# Tuning a nanobody against a Bacillales 8-oxo-dGTP diphosphatase

The target was an 8-oxo-dGTP diphosphatase from Bacillales, a type of enzyme that breaks down an oxidized nucleotide before it can enter DNA.

Target sequence: MQRVTNCILKHQNHILLLQKPSKGWYAMPGGKMEQGENIKESVIREFKEETGLYLMEPKLRGVFTMVKKEQYSLEKEWMMYTFFCDCFEGELLEQSKEGKLKWIPVEEVSNLPTAPSDKFIHQHLLHRQAILYGTFEYGADYQLTDYRFN

Starting nanobody: EVQLVESGGGVVQPGGSLRLSCAASGFWGRKAVTYWYRQAAGIERELIAAINHKHSPFYVDSVKGRFTISRDNSENTMYLQMNSLRAEDTGLYYCARFFPDEKFSLGDPFAIFSWGQGTLVTVSS

This is the structural model for those sequences.
């Protein structure tokens, strides 16, 4: 099963997002876990690779089962671990290979083009400190069809 | 070619109530999660509520306890019951759905927003 880690980094009422070049949608910096890593090691490494910034004490705030229905009753499933951080070291890369890095005012985040599941994730991470446990289901046509939270 | 049409806006006194509707025409993904947003003057649209096809609601803190979202899957219609309205609730209210991008990558889901025209809610004394 694939495992993905990502993080919201908040600084001065802005969060750092990555704008993808092909469609202009925004994502939390992160990526795939490597063999033998724990989720905290993964998010620190991936965030530094994509942004140049070293996260100082990122906190786990979301654990999500991601389900994508495929044709012929096949499914793809992965785990996503989402962290929050408000302290960092280093200098922001001028350009990431994955797209453009942008500091977005917190109040503008919900209006951005993002994954539909990110709408719930951003709301939780920006307003709550507890860990959100969730399942998101996408249909074969890539629409978000279900969410369940605990 | 899905069209979203909001209705039910109007002028109301503080403390009053309004019921907004969002109807979809054309092709409708019956299971798609649907959203309510609002936009006050000079501010970007903000998410306020969502509902899935199993009638599970989601609310942001500013409306929780005052607004109730509901959904009639047989009529392709979503509703927002707004109670205890305040001046800061004044704005243009949109329903929205996210349409799939043609690409999907692991850990990097995507969406294309589809919006209605909006319905104006004015709360004034």
């Amino acid at each position: 099963m694939q495992r993905v880690t990502n993080c919201i980094l908040k600084h001065q009422n802005h969060i750092l997002l990555l704008q993808k070049p092909s469609k202009g949608w925004y994502a939390m910096p992160g990526g795939k876990m490597e063999q033998g890593e724990n989720i905290k090691e993964s998010v620190i490494r991936e965030f530094k690779e994509e942004t140049g910034l070293y996260l100082m004490e990122p906190k786990l705030r979301g654990v999500f089962t991601m389900v994508k229905k495929e044709q012929y009753s096949l499914e793809k499933e992965w785990m996503m671990y989402t962290f929050f951080c408000d302290c960092f070291e280093g200098e922001l890369l001028e350009q990431s290979k994955e797209g453009k890095l942008k500091w977005i005012p917190v109040e503008e985040v919900s209006n951005l083009p993002t994954a539909p599941s990110d709408k719930f994730i951003h709301q939780h991470l920006l307003h709550r400190q507890a860990i959100l446990y969730g399942t998101f289901e996408y249909g074969a046509d890539y629409q978000l069809t279900d969410y369940r939270f605990n | 070619e899905v069209q979203l049409v909001e209705s039910g806006g109007g002028v109301v006194q503080p403390g009053g109530s309004l019921r907004l509707s969002c109807a979809a025409s054309g092709f409708w993904g019956r299971k798609a999660v649907t959203y309510w947003y609002r936009q006050a003057a000079g501010i970007e649209r903000e998410l306020i509520a969502a509902i899935n096809h199993k009638h599970s609601p989601f609310y942001v803190d500013s409306v929780k306890g005052r607004f109730t979202i509901s959904r009639d899957n047989s009529e392709n219609t979503m509703y927002l019951q707004m109670n205890s309205l305040r001046a800061e609730d004044t704005g243009l209210y949109y329903c929205a759905r996210f349409f799939p991008d043609e690409k999907f990558s692991l850990g990097d889901p995507f969406a294309i927003f589809s919006w209605g025209q909006g319905t104006l809610v004015t709360v004034s004394s």

The site on the target included a helix carrying Pro116, Lys119 and Phe120, a loop and strand running from Asp141 to Tyr147, and a patch around Trp25. Numbering is sequential along each chain and follows no antibody scheme. All structures and binding effects here were computed, not measured in a laboratory.

Each design was built on the best design so far, initially the starting nanobody, and compared with it.

## 1. Ala50 to Asp

Ala50, in the binder's CDR2, rested against target Phe120. With Asp there, the design was predicted to bind much more weakly and was dropped. No reliable pose emerged, but burying a carboxylate against an aromatic ring probably cost hydration without supplying a polar partner.

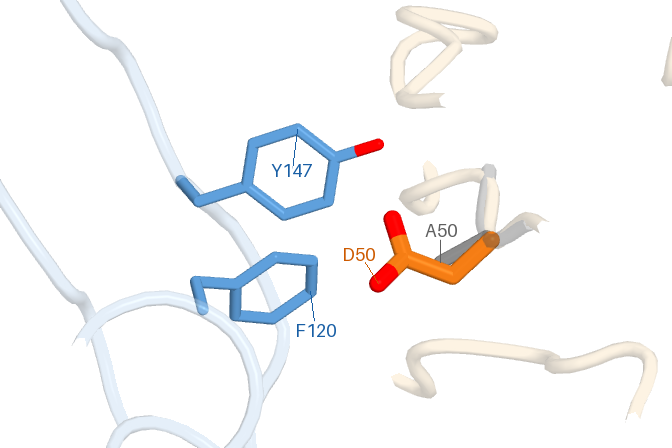
Ala50 to Asp, overlaid on the earlier pose near target Phe120 and Tyr147, with the old side chain gray, the new one orange and target residues blue. Only one of the repeated predictions is pictured each time, with dashes for its possible hydrogen bonds; some don't hold up in repeat predictions, and the text doesn't count them.

## 2. Val33 to Leu

Val33 in CDR1 touched target Phe120, Leu144 and Tyr147, and shared a backbone hydrogen bond with Leu144. The calculation strongly disfavored Leu, so Val stayed. The complex could not be modelled with confidence. Both residues are hydrophobic, which suggests that the longer, differently branched Leu was the wrong shape for a snug space.

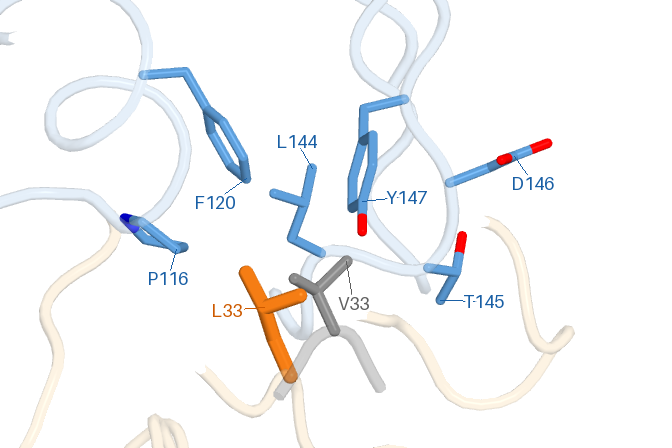
Val33 to Leu, among target Phe120, Leu144 and Tyr147.

## 3. Ala111 to Gly

Ala111 in CDR3 only grazed target Thr114. Predicted affinity was higher with Gly, and this became the best design so far. The Gly111 backbone hydrogen-bonded to target Trp25. Binder Phe98 traded target Lys119 for Trp25, and binder Phe113 gained contact with target Pro116. Removing the methyl group may have let the loop settle closer to the tryptophan.

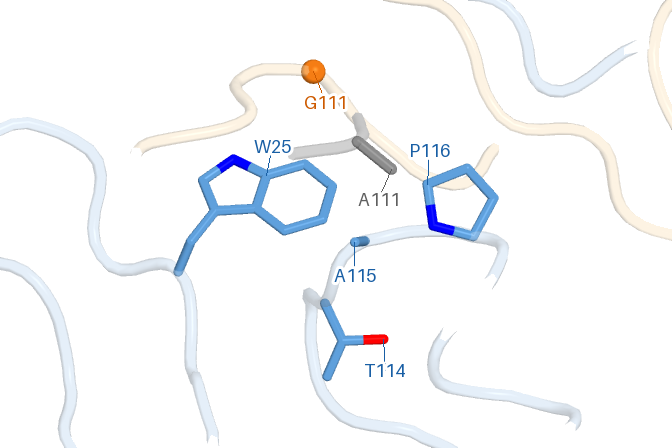
Ala111 to Gly, near target Trp25, Thr114 and Pro116.

## 4. Pro100 to Leu

Pro100 in CDR3 lay against target Tyr142 and Gln143. The modelled interaction got weaker with Leu, and Pro was kept. Leu100 retained only Tyr142, although binder Phe99 picked up Gln143. Binder Phe98 and Phe104 lost target Trp25 and Tyr142, respectively. Proline's rigid ring probably helped position its neighbors in the loop.

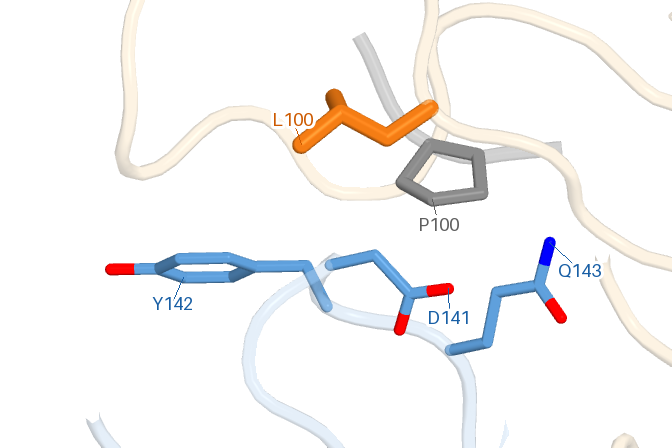
Pro100 to Leu, beside target Asp141, Tyr142 and Gln143.

## 5. Phe113 to Leu

Phe113 in CDR3 contacted target Pro116 and Lys119. Replacing it with Leu was computed to be highly unfavorable, so Phe remained. Leu113 reached only Lys119, and binder Phe98 came off target Trp25. A new salt bridge from binder Asp101 to target Lys23 did not compensate. A flat ring likely covered the target's proline better than a branched side chain could.

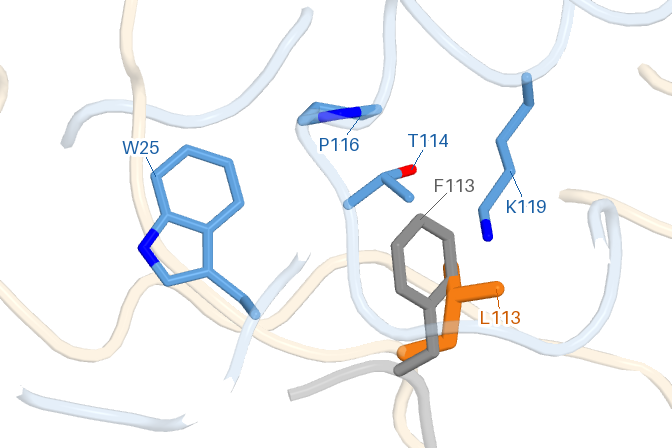
Phe113 to Leu, with target Trp25, Pro116 and Lys119.

## 6. Phe98 to Val and Phe110 to Gln

In CDR3, Phe98 touched target Trp25 and Pro116, while Phe110 touched target Lys23 and Trp25. With Val and Gln in their places, predicted affinity was far lower, and neither was kept. There was no dependable pose to inspect. Losing both rings plausibly stripped nonpolar cover from Trp25, but the two effects could not be separated.

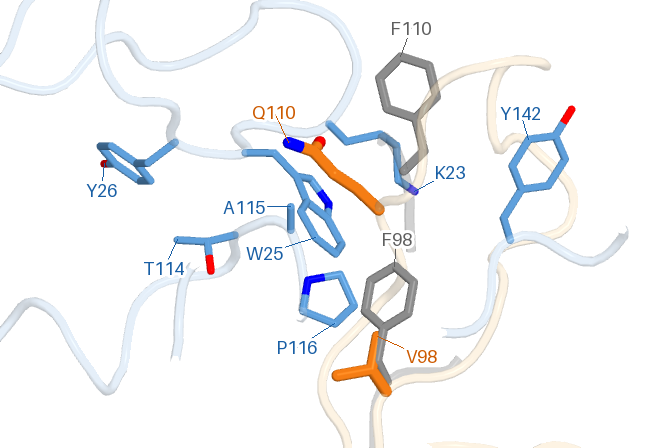
Phe98 to Val and Phe110 to Gln, around target Lys23, Trp25 and Pro116.

## 7. His53 to Tyr

His53 in CDR2 leaned on target Thr145 and hydrogen-bonded to its backbone. Tyr left predicted affinity about the same, and His was retained. Tyr53 made only glancing contact with Thr145, while binder Asp101 gained a salt bridge to target Lys23. Either the changes offset each other or the histidine contact contributed little.

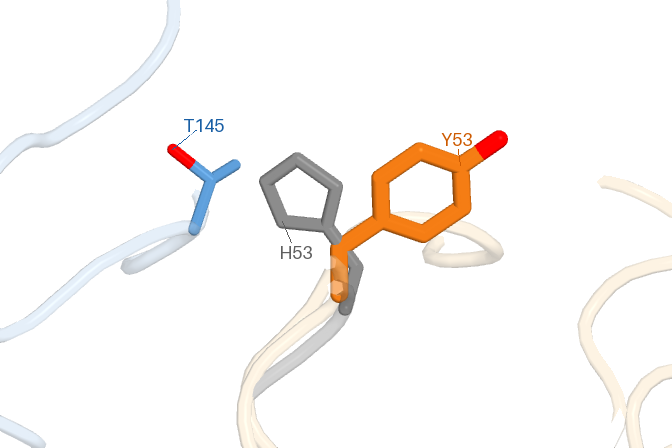
His53 to Tyr, next to target Thr145.

## 8. Phe104 to Gly

Phe104 in CDR3 sat against target Tyr142. The Gly design was predicted to bind more tightly and became the best design so far. Gly104 hydrogen-bonded to Tyr142 through its backbone. Binder Pro109 met target Trp25 and binder Asp101 paired with target Lys23, though binder Tyr35 lost its hydrogen bond to target Pro116. Glycine's backbone freedom may have been worth more here than aromatic contact.

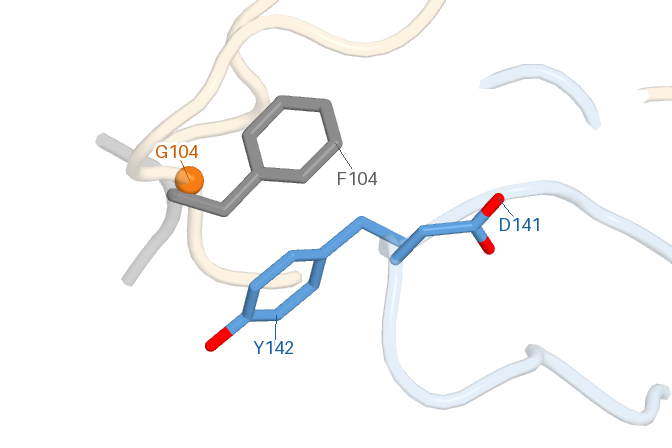
Phe104 to Gly, beside target Asp141 and Tyr142.

## 9. Asn52 to His

Asn52 in CDR2 hydrogen-bonded to target Asp146 and to the backbone of target Tyr147, against which it also rested. His made the modelled interaction much weaker and was discarded. The resulting pose was too uncertain to read, but an imidazole ring was probably too bulky so close to the target strand.

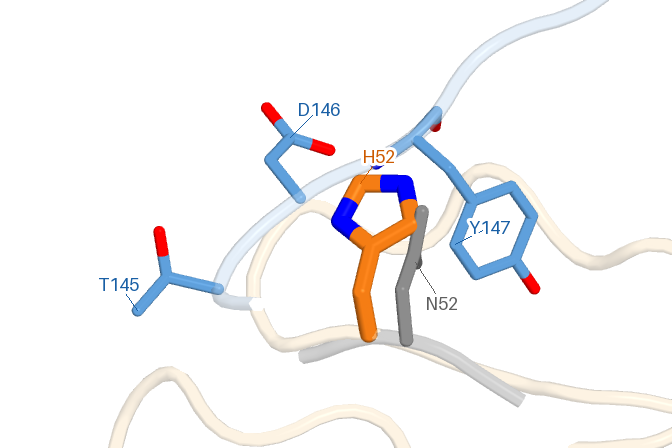
Asn52 to His, along target Thr145, Asp146 and Tyr147.

## 10. Ile51 to Leu and Phe98 to Met

Ile51 in CDR2 just brushed target Tyr147. Binder Phe98 contacted target Trp25 and Pro116, and its backbone hydrogen-bonded to target Gln143. The Leu and Met pair was strongly disfavored by the calculation and went no further. No trustworthy pose was obtained. As in design 6, losing the ring at 98 was a plausible cause, but Leu51 could also have disturbed CDR2.

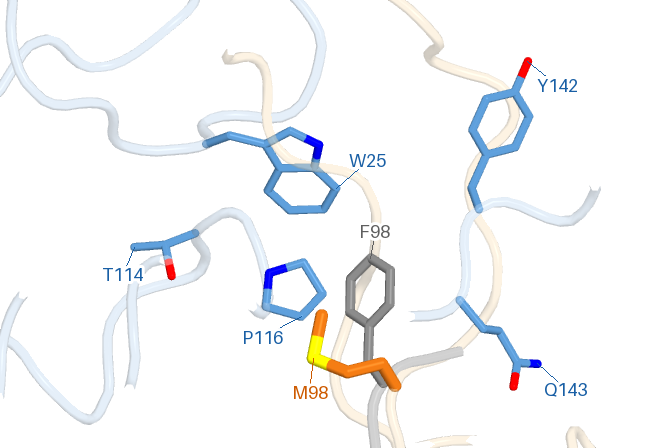
Phe98 to Met, near target Trp25, Pro116 and Gln143.

## 11. Gly104 to Tyr and Phe113 to Ser

Binder Gly104 made a backbone hydrogen bond to target Tyr142, and binder Phe113 covered target Pro116 and Lys119. With Tyr and Ser, the design was predicted to bind far more weakly and was set aside. Its placement on the target was unresolved. Design 5 made the missing ring at 113 a likely culprit, although Tyr104 may also have undone the benefit of glycine.

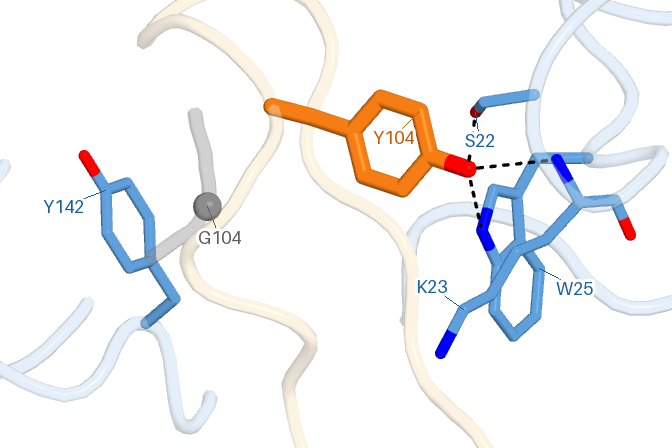
Gly104 to Tyr, with target Lys23, Trp25 and Tyr142.

## 12. Pro100 to Asn

Binder Pro100 now touched target Asp141, Tyr142 and Gln143. Predicted affinity was much lower with Asn, so Pro again stayed. Asn100 contacted only Asp141, hydrogen-bonding to its backbone, and binder Tyr35 regained its bond to target Pro116. Since both Leu and Asn had fared worse, proline's shape and rigidity seemed to matter more than extra bulk or a hydrogen bond.

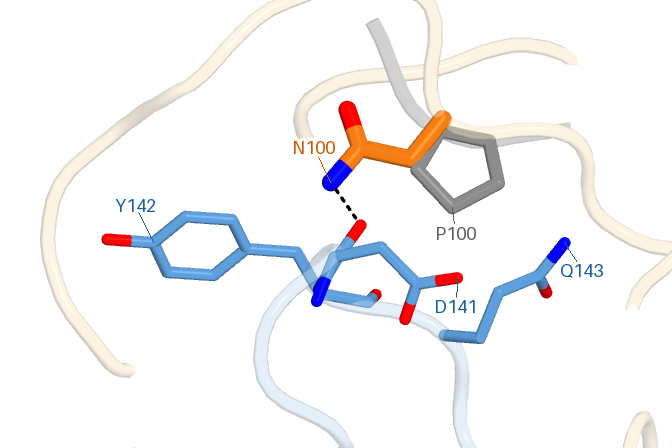
Pro100 to Asn, facing target Asp141, Tyr142 and Gln143.

## 13. Lys54 to Ile and Phe110 to His

Lys54 in CDR2 formed a salt bridge with target Asp146, while binder Phe110 by now only skimmed target Ser22 and Trp25. Ile and His together were computed to be unfavorable and were not adopted. Ile54 scarcely reached Asp146, and His110 only grazed Trp25. Binder Pro109 moved from target Trp25 to Tyr138, and binder Asp101 lost its salt bridge. Reduced charge pairing could explain the result, though neither replacement was tested alone.

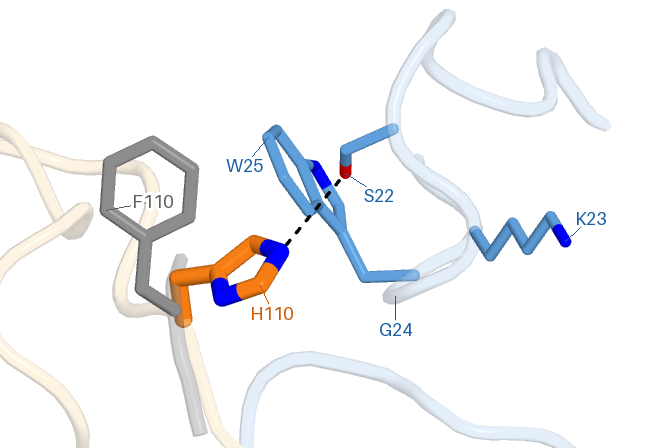
Phe110 to His, near target Ser22, Lys23 and Trp25.

## 14. Tyr35 to Leu and Ser56 to Thr

Tyr35 in CDR1 pressed against target Phe120, and Ser56 in CDR2 used its backbone to hydrogen-bond to target Tyr147. The modelled interaction got much weaker with Leu and Thr, and both were rejected. Those contacts survived, but the pose shifted. Binder Glu44 lost its hydrogen bond to target Asn111, and binder Asn52 lost its bond to the Tyr147 backbone. Either the shorter Leu or the branched Thr may have changed how the nanobody sat.

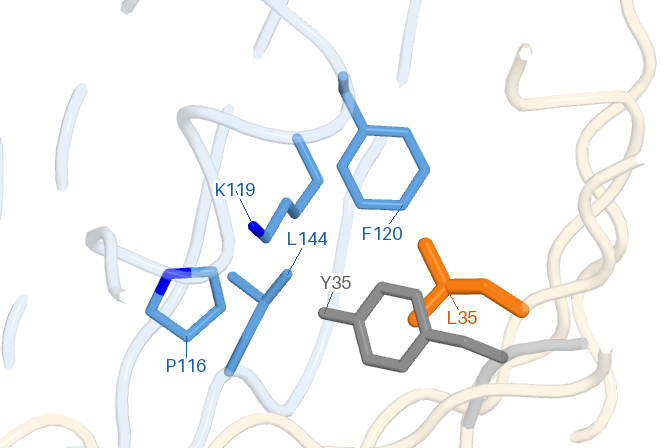
Tyr35 to Leu, among target Pro116, Lys119, Phe120 and Leu144.

## 15. Asn52 to Ser and Phe113 to Tyr

Binder Asn52 hydrogen-bonded to target Asp146 and Tyr147, and binder Phe113 lay on target Pro116 and Lys119. The calculation favored the Ser and Tyr pair, making this the best design so far.

Ser52 kept the Asp146 bond but lost the one to the Tyr147 backbone. Tyr113 touched target Pro113, Thr114 and Lys119 and hydrogen-bonded to the Thr114 backbone. Binder Tyr35 recovered its bond to target Pro116, and binder Lys54 switched its salt bridge to target Glu137. Ser probably fitted where His could not, while Tyr preserved a ring and added a hydroxyl, but neither could be credited alone.

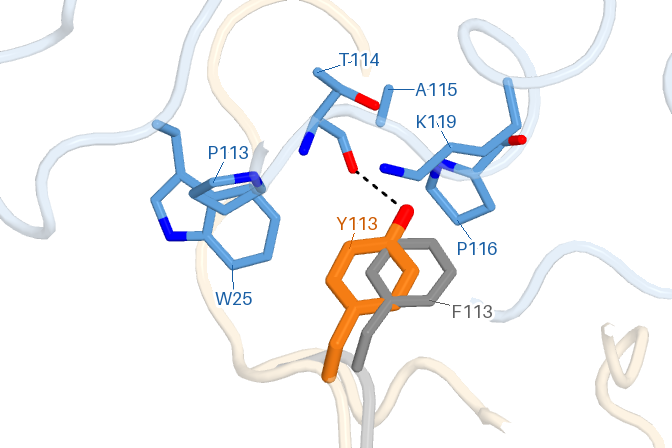
Phe113 to Tyr, with target Pro113, Thr114, Pro116 and Lys119.

## 16. Phe110 to Tyr

Binder Phe110 rested on target Ser22 and Lys23. Predicted affinity was essentially unchanged with Tyr, so Phe stayed. Tyr110 contacted target Ser22 and Trp25, binder Asp108 gained a salt bridge to target Lys20, and binder Pro109 lost Trp25. This looked like an even exchange of contacts.

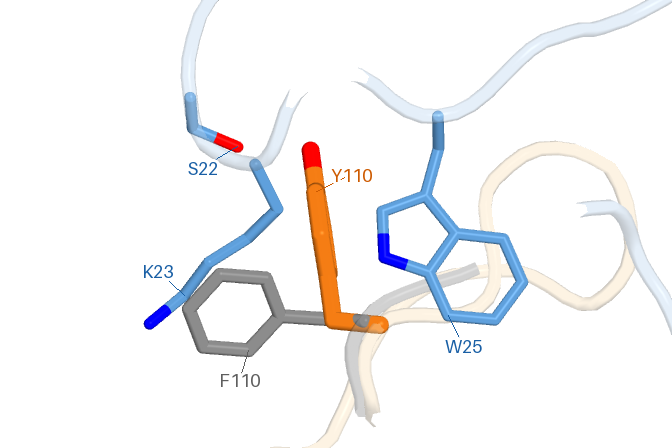
Phe110 to Tyr, beside target Ser22, Lys23 and Trp25.

## The best design and what the target wanted

Design 15 was the best overall, carrying Asn52 to Ser, Phe104 to Gly, Ala111 to Gly and Phe113 to Tyr. It had a confidently modelled interface and was predicted to bind much more tightly than the start.

Final sequence: EVQLVESGGGVVQPGGSLRLSCAASGFWGRKAVTYWYRQAAGIERELIAAISHKHSPFYVDSVKGRFTISRDNSENTMYLQMNSLRAEDTGLYYCARFFPDEKGSLGDPFGIYSWGQGTLVTVSS

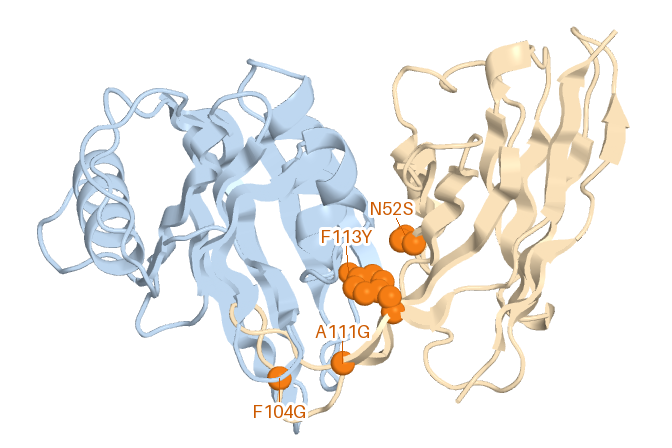
The whole final complex, with the target pale blue, the binder pale orange and side chains that differ from the start as orange spheres.

Around target Phe120 and Tyr147, the predictions favored a closely fitted, largely nonpolar surface, supplied by binder Val33, Tyr35, Ala50 and Phe58. Along the target strand, they favored backbone hydrogen bonds and a compact polar residue, Ser or Asn, at binder position 52. Binder Lys54 suited the nearby acidic residues, though its contribution was never isolated.

In CDR3, the predictions favored Pro at 100, Gly at 104 and 111, and an aromatic ring at 113. Phe98 probably mattered too, but that evidence came only from paired replacements. Binder positions 53 and 110 both tolerated Tyr.

The changes to avoid, according to the calculations, were a negative charge at binder position 50, extra bulk at 33 or 52, and loss of the proline at 100 or the ring at 113.